Substitutions in a minibinder against a HAD family phosphatase

The surface this binder covers runs across helices, strands and loops of its target, a HAD family phosphatase from a Candidatus Saccharibacteria bacterium, and mixes hydrophobic patches with charged groups. The binder is an 81-residue minibinder with three helices and two strands. All structures and binding effects described here are computed, not measured.

Target sequence: MIESTFWHYNDAVCKGEITMEAFNAAMAKGIGVERFDWQAYYFEAIEPIKEMHEVVQWAAQHYQVGLLSNIMPGFIEEMRARKLIPDIEYAAVIDSSVAKSIKPEPAIFEAAQTQAGVANSAILLVDDSRTNVMAAERMGWHVLWFDDFRPLESADRVKQALAF

Starting binder sequence: PLSEADLDTILDLIADSPSLGLMVFPPDGDDAAASEFWRRASARFGYDEGDRETDEERRERRRARRGRRTVSPLLRQRPRR

Here is the predicted structure of the unmutated complex.
């Protein structure tokens, strides 16, 4: 019930088609509780991957860095406020709820390329979803798949690639 | 109030749902040179293309590893108390 409700509405909220209030109401109904606050559970549950934050802070001294996110409305701003993502000057920030599109749809990659202002082939995507990295490759991007079972090894590979 | 099982499900969904990807592109220069650099770098330091696990299969394996699940390249779940 909870899982099926989540997956039924997750794409819509990440595309900004429904509000966080509507999403939380649907989740509360699916759980069988009066009120539900996804944001509270989400932000209580997560922490930075320190090694990857260090890589990104280093990378920002040598490259333009951007975010390309399937994410709920307002979450990127909250992550910045809570210091959950590196405090750097991002050259592009693609929020699916603003773009009205999610990975692996071509439209979000098109929006990302437009905001980056470089050719598709000049963009490297680091992402932990095989589906999304394959979609980026189809758009002409380069990719480094991040193995979420080996996050420290993956961070090291990203640093080696960028420092090559 | 949420049961322990409902909380476990919520935590699984938090780990399984986000896709906060990083874009990296050169500060300036020739797009063709940047493309060749990325091609060489990703070929040298990327993982083997032989992994054919679907996102759904990884989700199942991820649940067996509750407590230290990655949420995105930048974020992971805190260990439960």
């Amino acid at each position: 019930m909870i899982e099926s409700t989540f997956w039924h509405y997750n794409d819509a909220v990440c595309k900004g088609e429904i509000t966080m209030e509507a999403f939380n109401a649907a989740m509360a109904k699916g759980i069988g509780v009066e009120r539900f606050d996804w944001q509270a559970y989400y932000f209580e549950a997560i922490e930075p991957i320190k090694e990857m934050h260090e890589v990104v802070q280093w990378a920002a001294q040598h490259y333009q860095v951007g975010l390309l996110s399937n994410i709920m409305p307002g979450f990127i701003e909250e992550m910045r406020a809570r210091k959950l993502i590196p405090d750097i000057e991002y050259a592009a920030v693609i929020d699916s709820s603003v773009a009205k599109s999610i990975k692996p749809e071509p439209a979000i990659f098109e929006a990302a390329q437009t905001q980056a202002g470089v050719a598709n082939s000049a963009i490297l995507l680091v992402d932990d979803s095989r589906t999304n990295v394959m979609a980026a490759e189809r758009m002409g991007w380069h990719v480094l798949w991040f193995d979420d079972f080996r996050p420290l090894e993956s961070a090291d590979r990203v640093k080696q690639a960028l420092a090559f | 109030p949420l049961s322990e099982a409902d909380l476990d499900t919520i935590l699984d969904l938090i780990a399984d749902s986000p896709s906060l990807g990083l874009m990296v592109f050169p500060p300036d220069g020739d797009d063709a040179a940047a493309s060749e650099f990325w091609r060489r770098a990703s070929a040298r330091f990327g993982y083997d293309e032989g992994d054919r696990e679907t996102d759904e299969e990884r989700r199942e394996r991820r649940r067996a590893r509750r407590g230290r699940r990655t949420v995105s390249p930048l974020l992971r779940q805190r260990p439960r108390r």

Substitutions are always in the binder. Each mutant is made from and compared with the template, the best design so far, and its substitutions carry forward only if it becomes the new template.

Problem 1. Are P27N, S35A and R39A together expected to increase the binder's affinity for the target?

Solution. No; a large decrease is expected. In the binder's second helix, Ala35 loses the serine's hydrogen bonds to target Ser121 and His142, and Ala39 hardly reaches that histidine. Loop residue Asn27 adds hydrogen bonds to target His62 and Gln64, apparently too little to compensate.

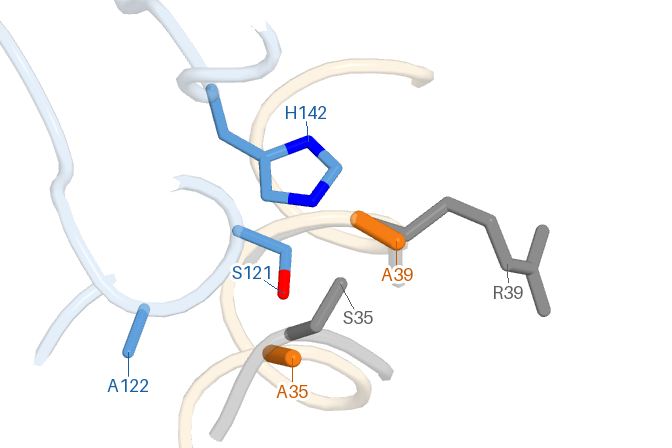
S35A and R39A near target Ser121 and His142, with old side chains gray, new ones orange and target residues blue. These views use one predicted model apiece and draw its polar contacts as dashes; the text follows the consensus of the predictions, so the two can differ.

Problem 2. Could you tell me whether L2K, S35Q and S72Y make this a weaker binder?

Solution. Yes, much weaker, by prediction. Binder Leu2 lies against target Ile31 and Tyr41, hydrophobic neighbours that probably suit it better than lysine, which shifts to target Gly32 and Val33. Binder Gln35 loses the bonds to target His142, and loop position 72 remains marginal as tyrosine.

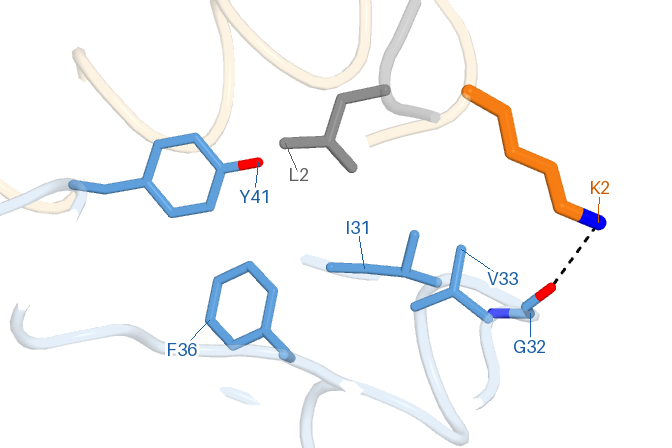
L2K near target Ile31, Gly32, Val33 and Tyr41.

Problem 3. Are S19F, P73A and P79I likely to make the binder stickier toward the target?

Solution. No, it is predicted to be far less sticky. Ser19, in the binder's first strand, hydrogen-bonds to target Asn70, Lys103 and Asp127. Phenylalanine abandons these bonds and settles against target Ile49, Met52 and Phe146, which suggests the polar network is worth more. In the binder's loops, Ala73 loses target Asp127 and Phe146, while Ile79 gains target Tyr41.

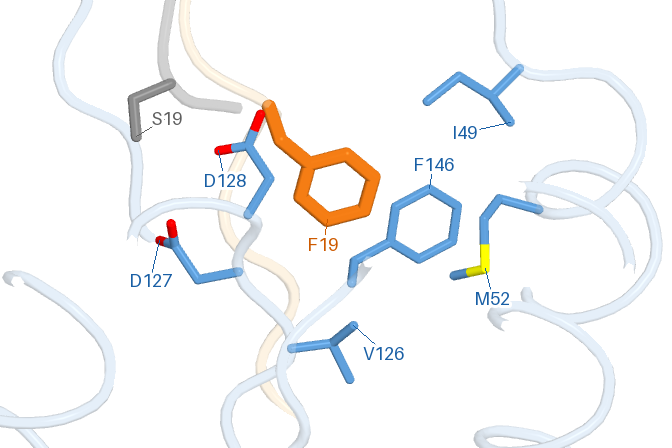
S19F near target Ile49, Met52, Asp127 and Phe146, with the old binder laid onto the new pose.

Problem 4. Are L11K, L13I, I14V and R58Y expected to raise affinity?

Solution. No; a decrease is expected. In the binder's first helix, Ile13 trades target Trp7 for Ile2, Val14 trades target Tyr41 for Ala45, and Lys11 finds no lasting partner. In its third helix, Tyr58 loses the salt bridge to target Asp148. Either the reduced aromatic contact or the lost charge pair could be responsible.

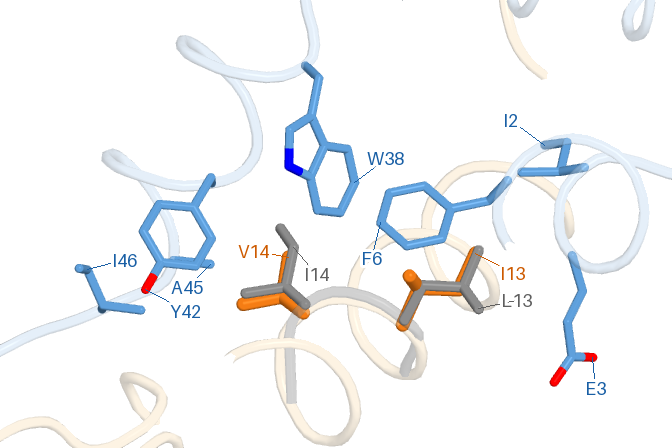
L13I and I14V near target Ile2, Phe6, Trp38 and Tyr42.

Problem 5. I wonder, do M23A, F25L, A34G and R40W weaken binding?

Solution. Yes, modelled binding is far weaker. The binder's first strand keeps its backbone bonds at 23 and 25, but Ala23 cannot reach target Leu68, Ala112, Ile123 and Trp141 as methionine does, and Leu25 loses target Ala91 and Val118. Underfilling these hydrophobic sites is a plausible cause. In the second helix, Gly34 and Trp40 also let go of target Ala122 and Phe164, respectively.

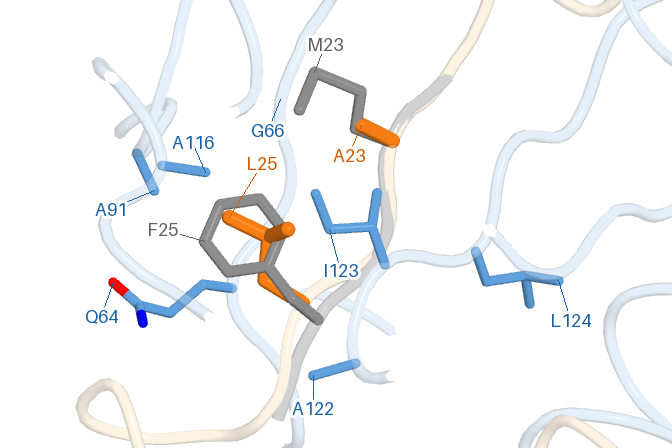
F25L and M23A near target Gln64, Gly66, Ala116 and Ile123.

Problem 6. Are R58L, R59Y and P79K likely to give a stickier binder?

Solution. No, a much less sticky one is predicted. Binder Tyr59 gains hydrogen bonds to target Glu3 and Trp7, but uncharged Leu58 cannot pair with target Asp148 and only grazes Phe149. Binder Lys79 holds no contact, and the first helix rearranges its packing. The recurring loss of the salt bridge suggests that Arg58 matters, although it never changes alone.

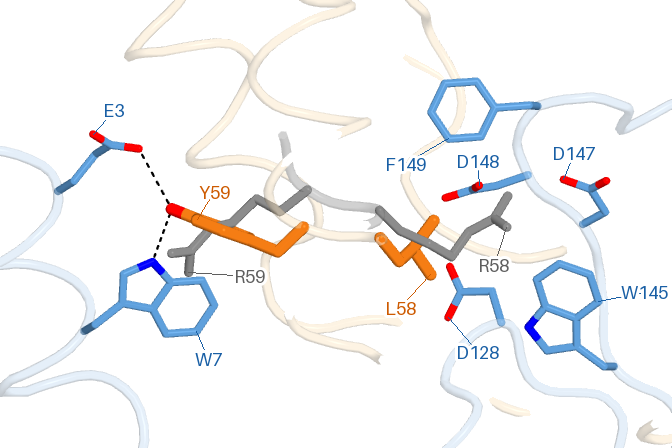
R58L and R59Y near target Glu3, Trp7, Asp148 and Phe149.

Problem 7. Is affinity expected to rise with I10L, L20I, A34L and R59K?

Solution. No; essentially no change is expected, so the template stays. Binder Leu10 meets the same target aromatics as isoleucine, Phe36, Trp38 and Tyr41, while Ile20 keeps target Met79 and adds Ile71. Binder Leu34 moves from target Ala122 to Phe164, and Lys59 gives up only a faint contact. Retaining hydrophobic bulk may explain the tolerance.

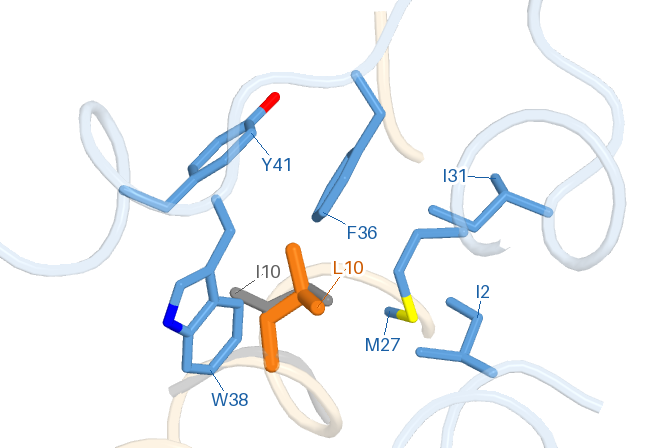
I10L near target Phe36, Trp38 and Tyr41.

Problem 8. Might you tell me if F45Y, R61I and T70Q make the binder weaker?

Solution. Yes, it is computed to be weaker. At the end of the binder's second helix, Tyr45 gains a hydrogen bond to target Gln160 but leaves Phe164. Loop residue Gln70 loses a bond to the backbone of target Asp148, while binder Ile61 still rests on target Phe149. Positions 45 and 70 therefore seem the likelier causes.

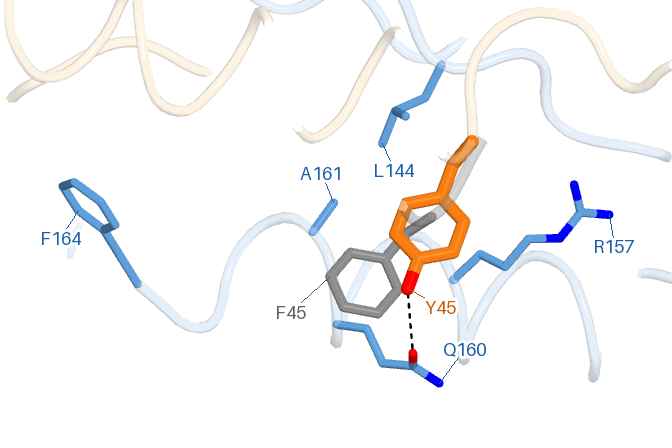
F45Y near target Arg157, Gln160, Ala161 and Phe164.

Problem 9. Are G21D, P27N, V71S and P73D likely to make the binder stickier?

Solution. No, far less sticky in the prediction. Asp21, in the binder's first strand, forms a salt bridge with target Lys103 but crowds target Asp127 and Asp128, which probably repel it. Polar Ser71 and Asp73 lose the binder loop's packing on target Tyr42, Ile46, Asp127 and Phe146. Binder Asn27 again bonds to target His62 and Gln64 without rescuing the mutant.

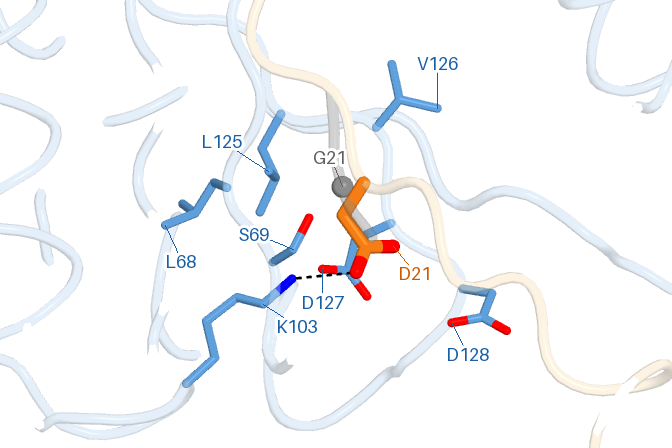
G21D near target Leu68, Lys103, Asp127 and Asp128.

Problem 10. Are M23Y, R40P, S42P and R58Q expected to increase affinity?

Solution. No; a decrease is expected. Binder Tyr23 keeps methionine's contacts and reaches further, including to target Ala92 and Ile94. However, neither proline holds the target, so position 40 loses target Phe164, and both may distort the second helix. Binder Gln58 exchanges the salt bridge for a bond to the backbone of target Asp128. Any benefit from tyrosine stays hidden.

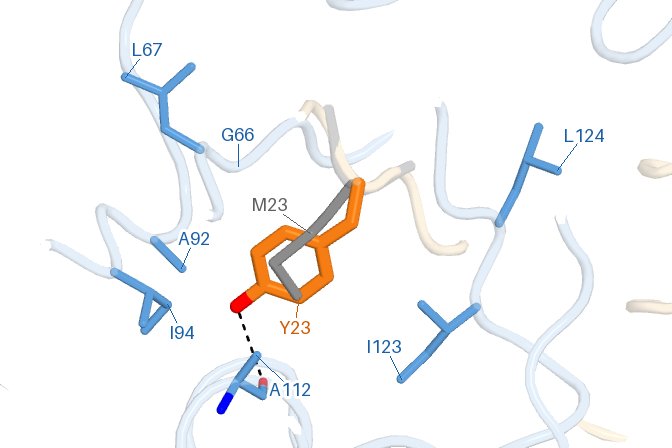
M23Y near target Gly66, Ala92, Ile94, Ala112 and Ile123.

Problem 11. I was wondering, do A41L, R44K, E49I and E53D give a weaker binder?

Solution. Yes, a weaker one is predicted, and the direct contacts do not explain why. Binder Leu41 and Lys44 keep target Ala161 and Phe164, binder Asp53 stays peripheral, and loop residue Ile49 gains target Arg130, Met134 and Trp145. The cost may be indirect, since binder Asp31 and Ser35 lose contacts.

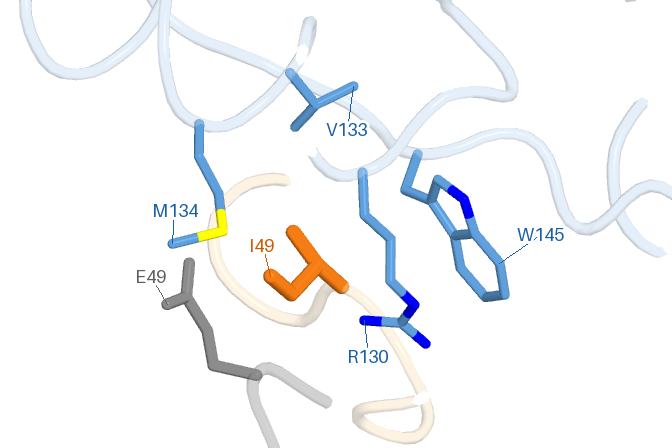
E49I near target Arg130, Met134 and Trp145, with the old binder laid onto the new pose.

Problem 12. Is the binder likely to be stickier with S19D, D51F, R68L and Q77V?

Solution. Yes, it is predicted to be stickier, and this mutant becomes the template. Binder Asp19 keeps serine's backbone bonds and adds a salt bridge to target Lys103 and a hydrogen bond to Asn132, perhaps offsetting the target's nearby Asp127 and Asp128. In the binder's loops, Phe51 lies against target Arg130, Val133 and Trp145, and Leu68 reaches target Phe149. Val77, in the second strand, stays marginal. No single substitution can take the credit.

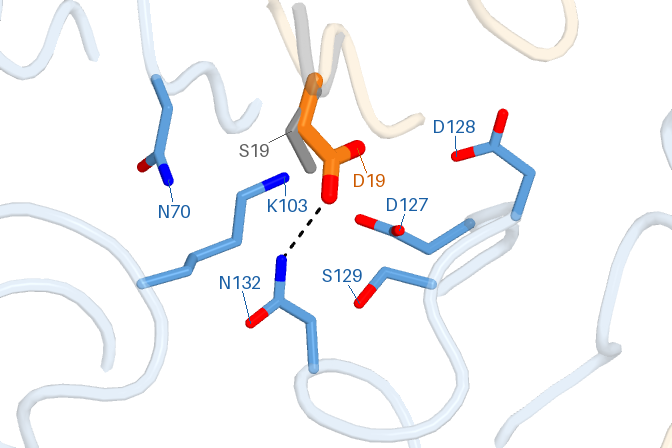
S19D near target Asn70, Lys103, Asp127 and Asn132.

Problem 13. Are I10V, D19N, Y47K and F51A expected to raise affinity?

Solution. No; a large drop is expected. Neutral Asn19 still hydrogen-bonds to target Lys103 but forfeits the salt bridge. Binder Lys47 pairs with target Glu137, yet both it and Ala51 lose target Trp145, and the smaller Val10 loses target Trp38. Lost charge pairing and lost packing may both contribute.

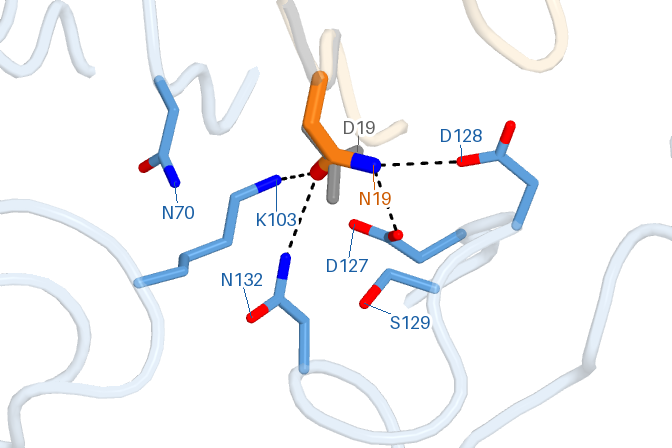
D19N near target Asn70, Lys103, Asp127 and Asp128.

Problem 14. Could you tell me whether V24L, W38F and R61I weaken the binder?

Solution. Not weaker; predicted stronger, in fact, and this mutant becomes the template. In the binder's first strand, the longer Leu24 keeps target Tyr63 and adds packing against Val65, Leu124 and Leu162. Binder Phe38 keeps most of tryptophan's contacts, giving up target Leu162 and a bond to Ala122, so the pair may share this hydrophobic space more comfortably. Binder Ile61 stays on target Phe149.

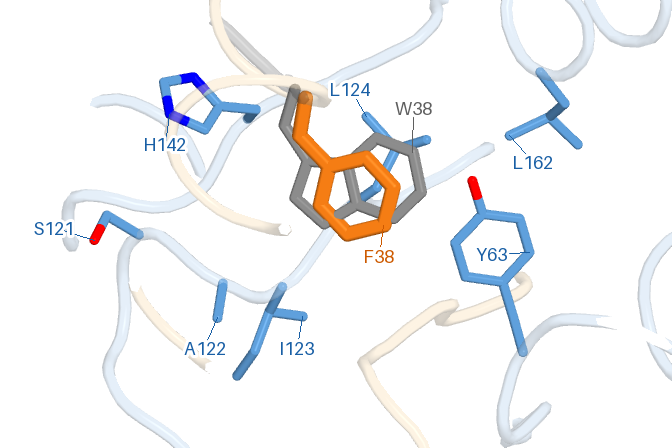
W38F near target Tyr63, Ala122, Leu124 and His142.

Problem 15. Are Y47K, D48P and E49P likely to make the binder stickier?

Solution. No, less sticky as modelled. In this binder loop, Lys47 again gains a salt bridge to target Glu137 at the expense of packing on Val143 and Trp145. Binder Pro48 touches target Trp145 and Arg157 but loses the salt bridge to the latter, while position 49 remains unengaged. Adjacent prolines may also constrain the loop.

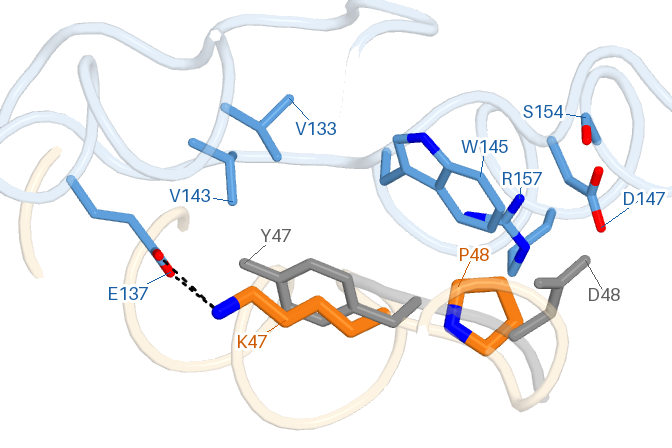
D48P and Y47K near target Glu137, Val143, Trp145 and Arg157.

Problem 16. Is affinity expected to increase with T9N, L24D, Y47F and E53D?

Solution. No; a decrease is expected. Binder Asp24 keeps its backbone bond but loses packing on target Val65 and Leu124, and a charge is probably costly in such nonpolar surroundings. Binder Asn9 loses target Ile2 and Glu3, Phe47 lacks the hydroxyl that bonds to target Glu137, and the shorter Asp53 loses its links to target Arg130 and Arg150.

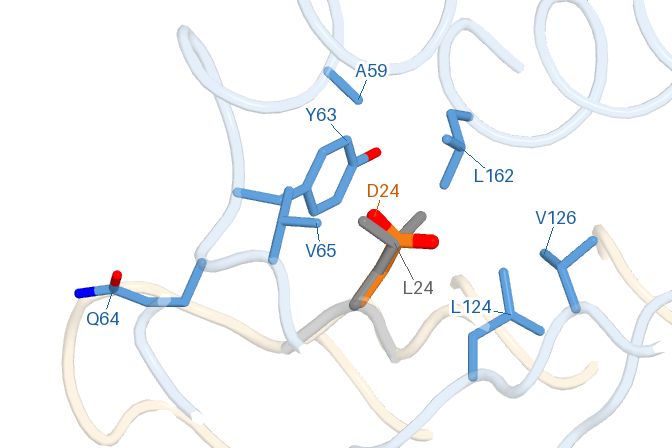
L24D near target Tyr63, Val65, Leu124 and Leu162.

The best design overall is the mutant of Problem 14. It carries S19D, V24L, W38F, D51F, R61I, R68L and Q77V, and is predicted to bind far better than the starting binder, with a confidently modelled interface.

Final binder sequence: PLSEADLDTILDLIADSPDLGLMLFPPDGDDAAASEFFRRASARFGYDEGFRETDEERREIRRARRGLRTVSPLLRVRPRR

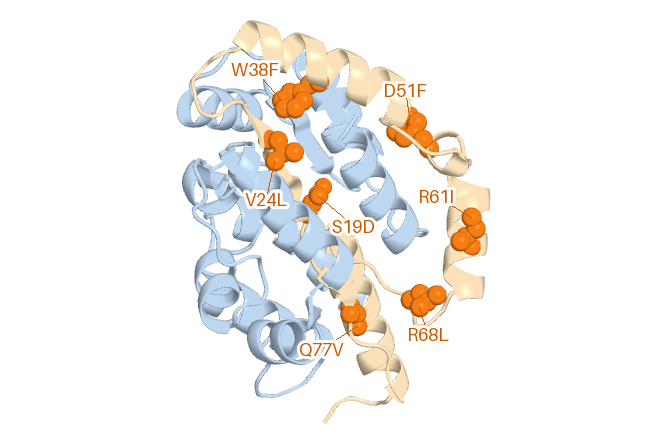
The final complex, with the target pale blue, the binder pale orange and side chains that differ from the start as orange spheres.

The predictions favor a binder whose first strand pairs with the target's backbone and fills the hydrophobic sites beside it. Because substitutions come in groups, individual preferences are inferences: aspartate at binder position 19 facing target Lys103, glycine at 21, and substantial nonpolar side chains at 23, 24 and 25, with Leu24 accompanied by Phe38. Elsewhere in the binder, they favor hydrophobic residues at 10, 13 and 14 against the aromatic patch around target Trp38, phenylalanine at 45, tyrosine at 47 and phenylalanine at 51 for further packing, arginine at 58 opposite target Asp148, and proline at 73.

They disfavor designs with aspartate at binder position 21 or 24, a bulky ring at 19, alanine at 23 or 51, lysine at 47, an uncharged residue at 58, or prolines within the second helix.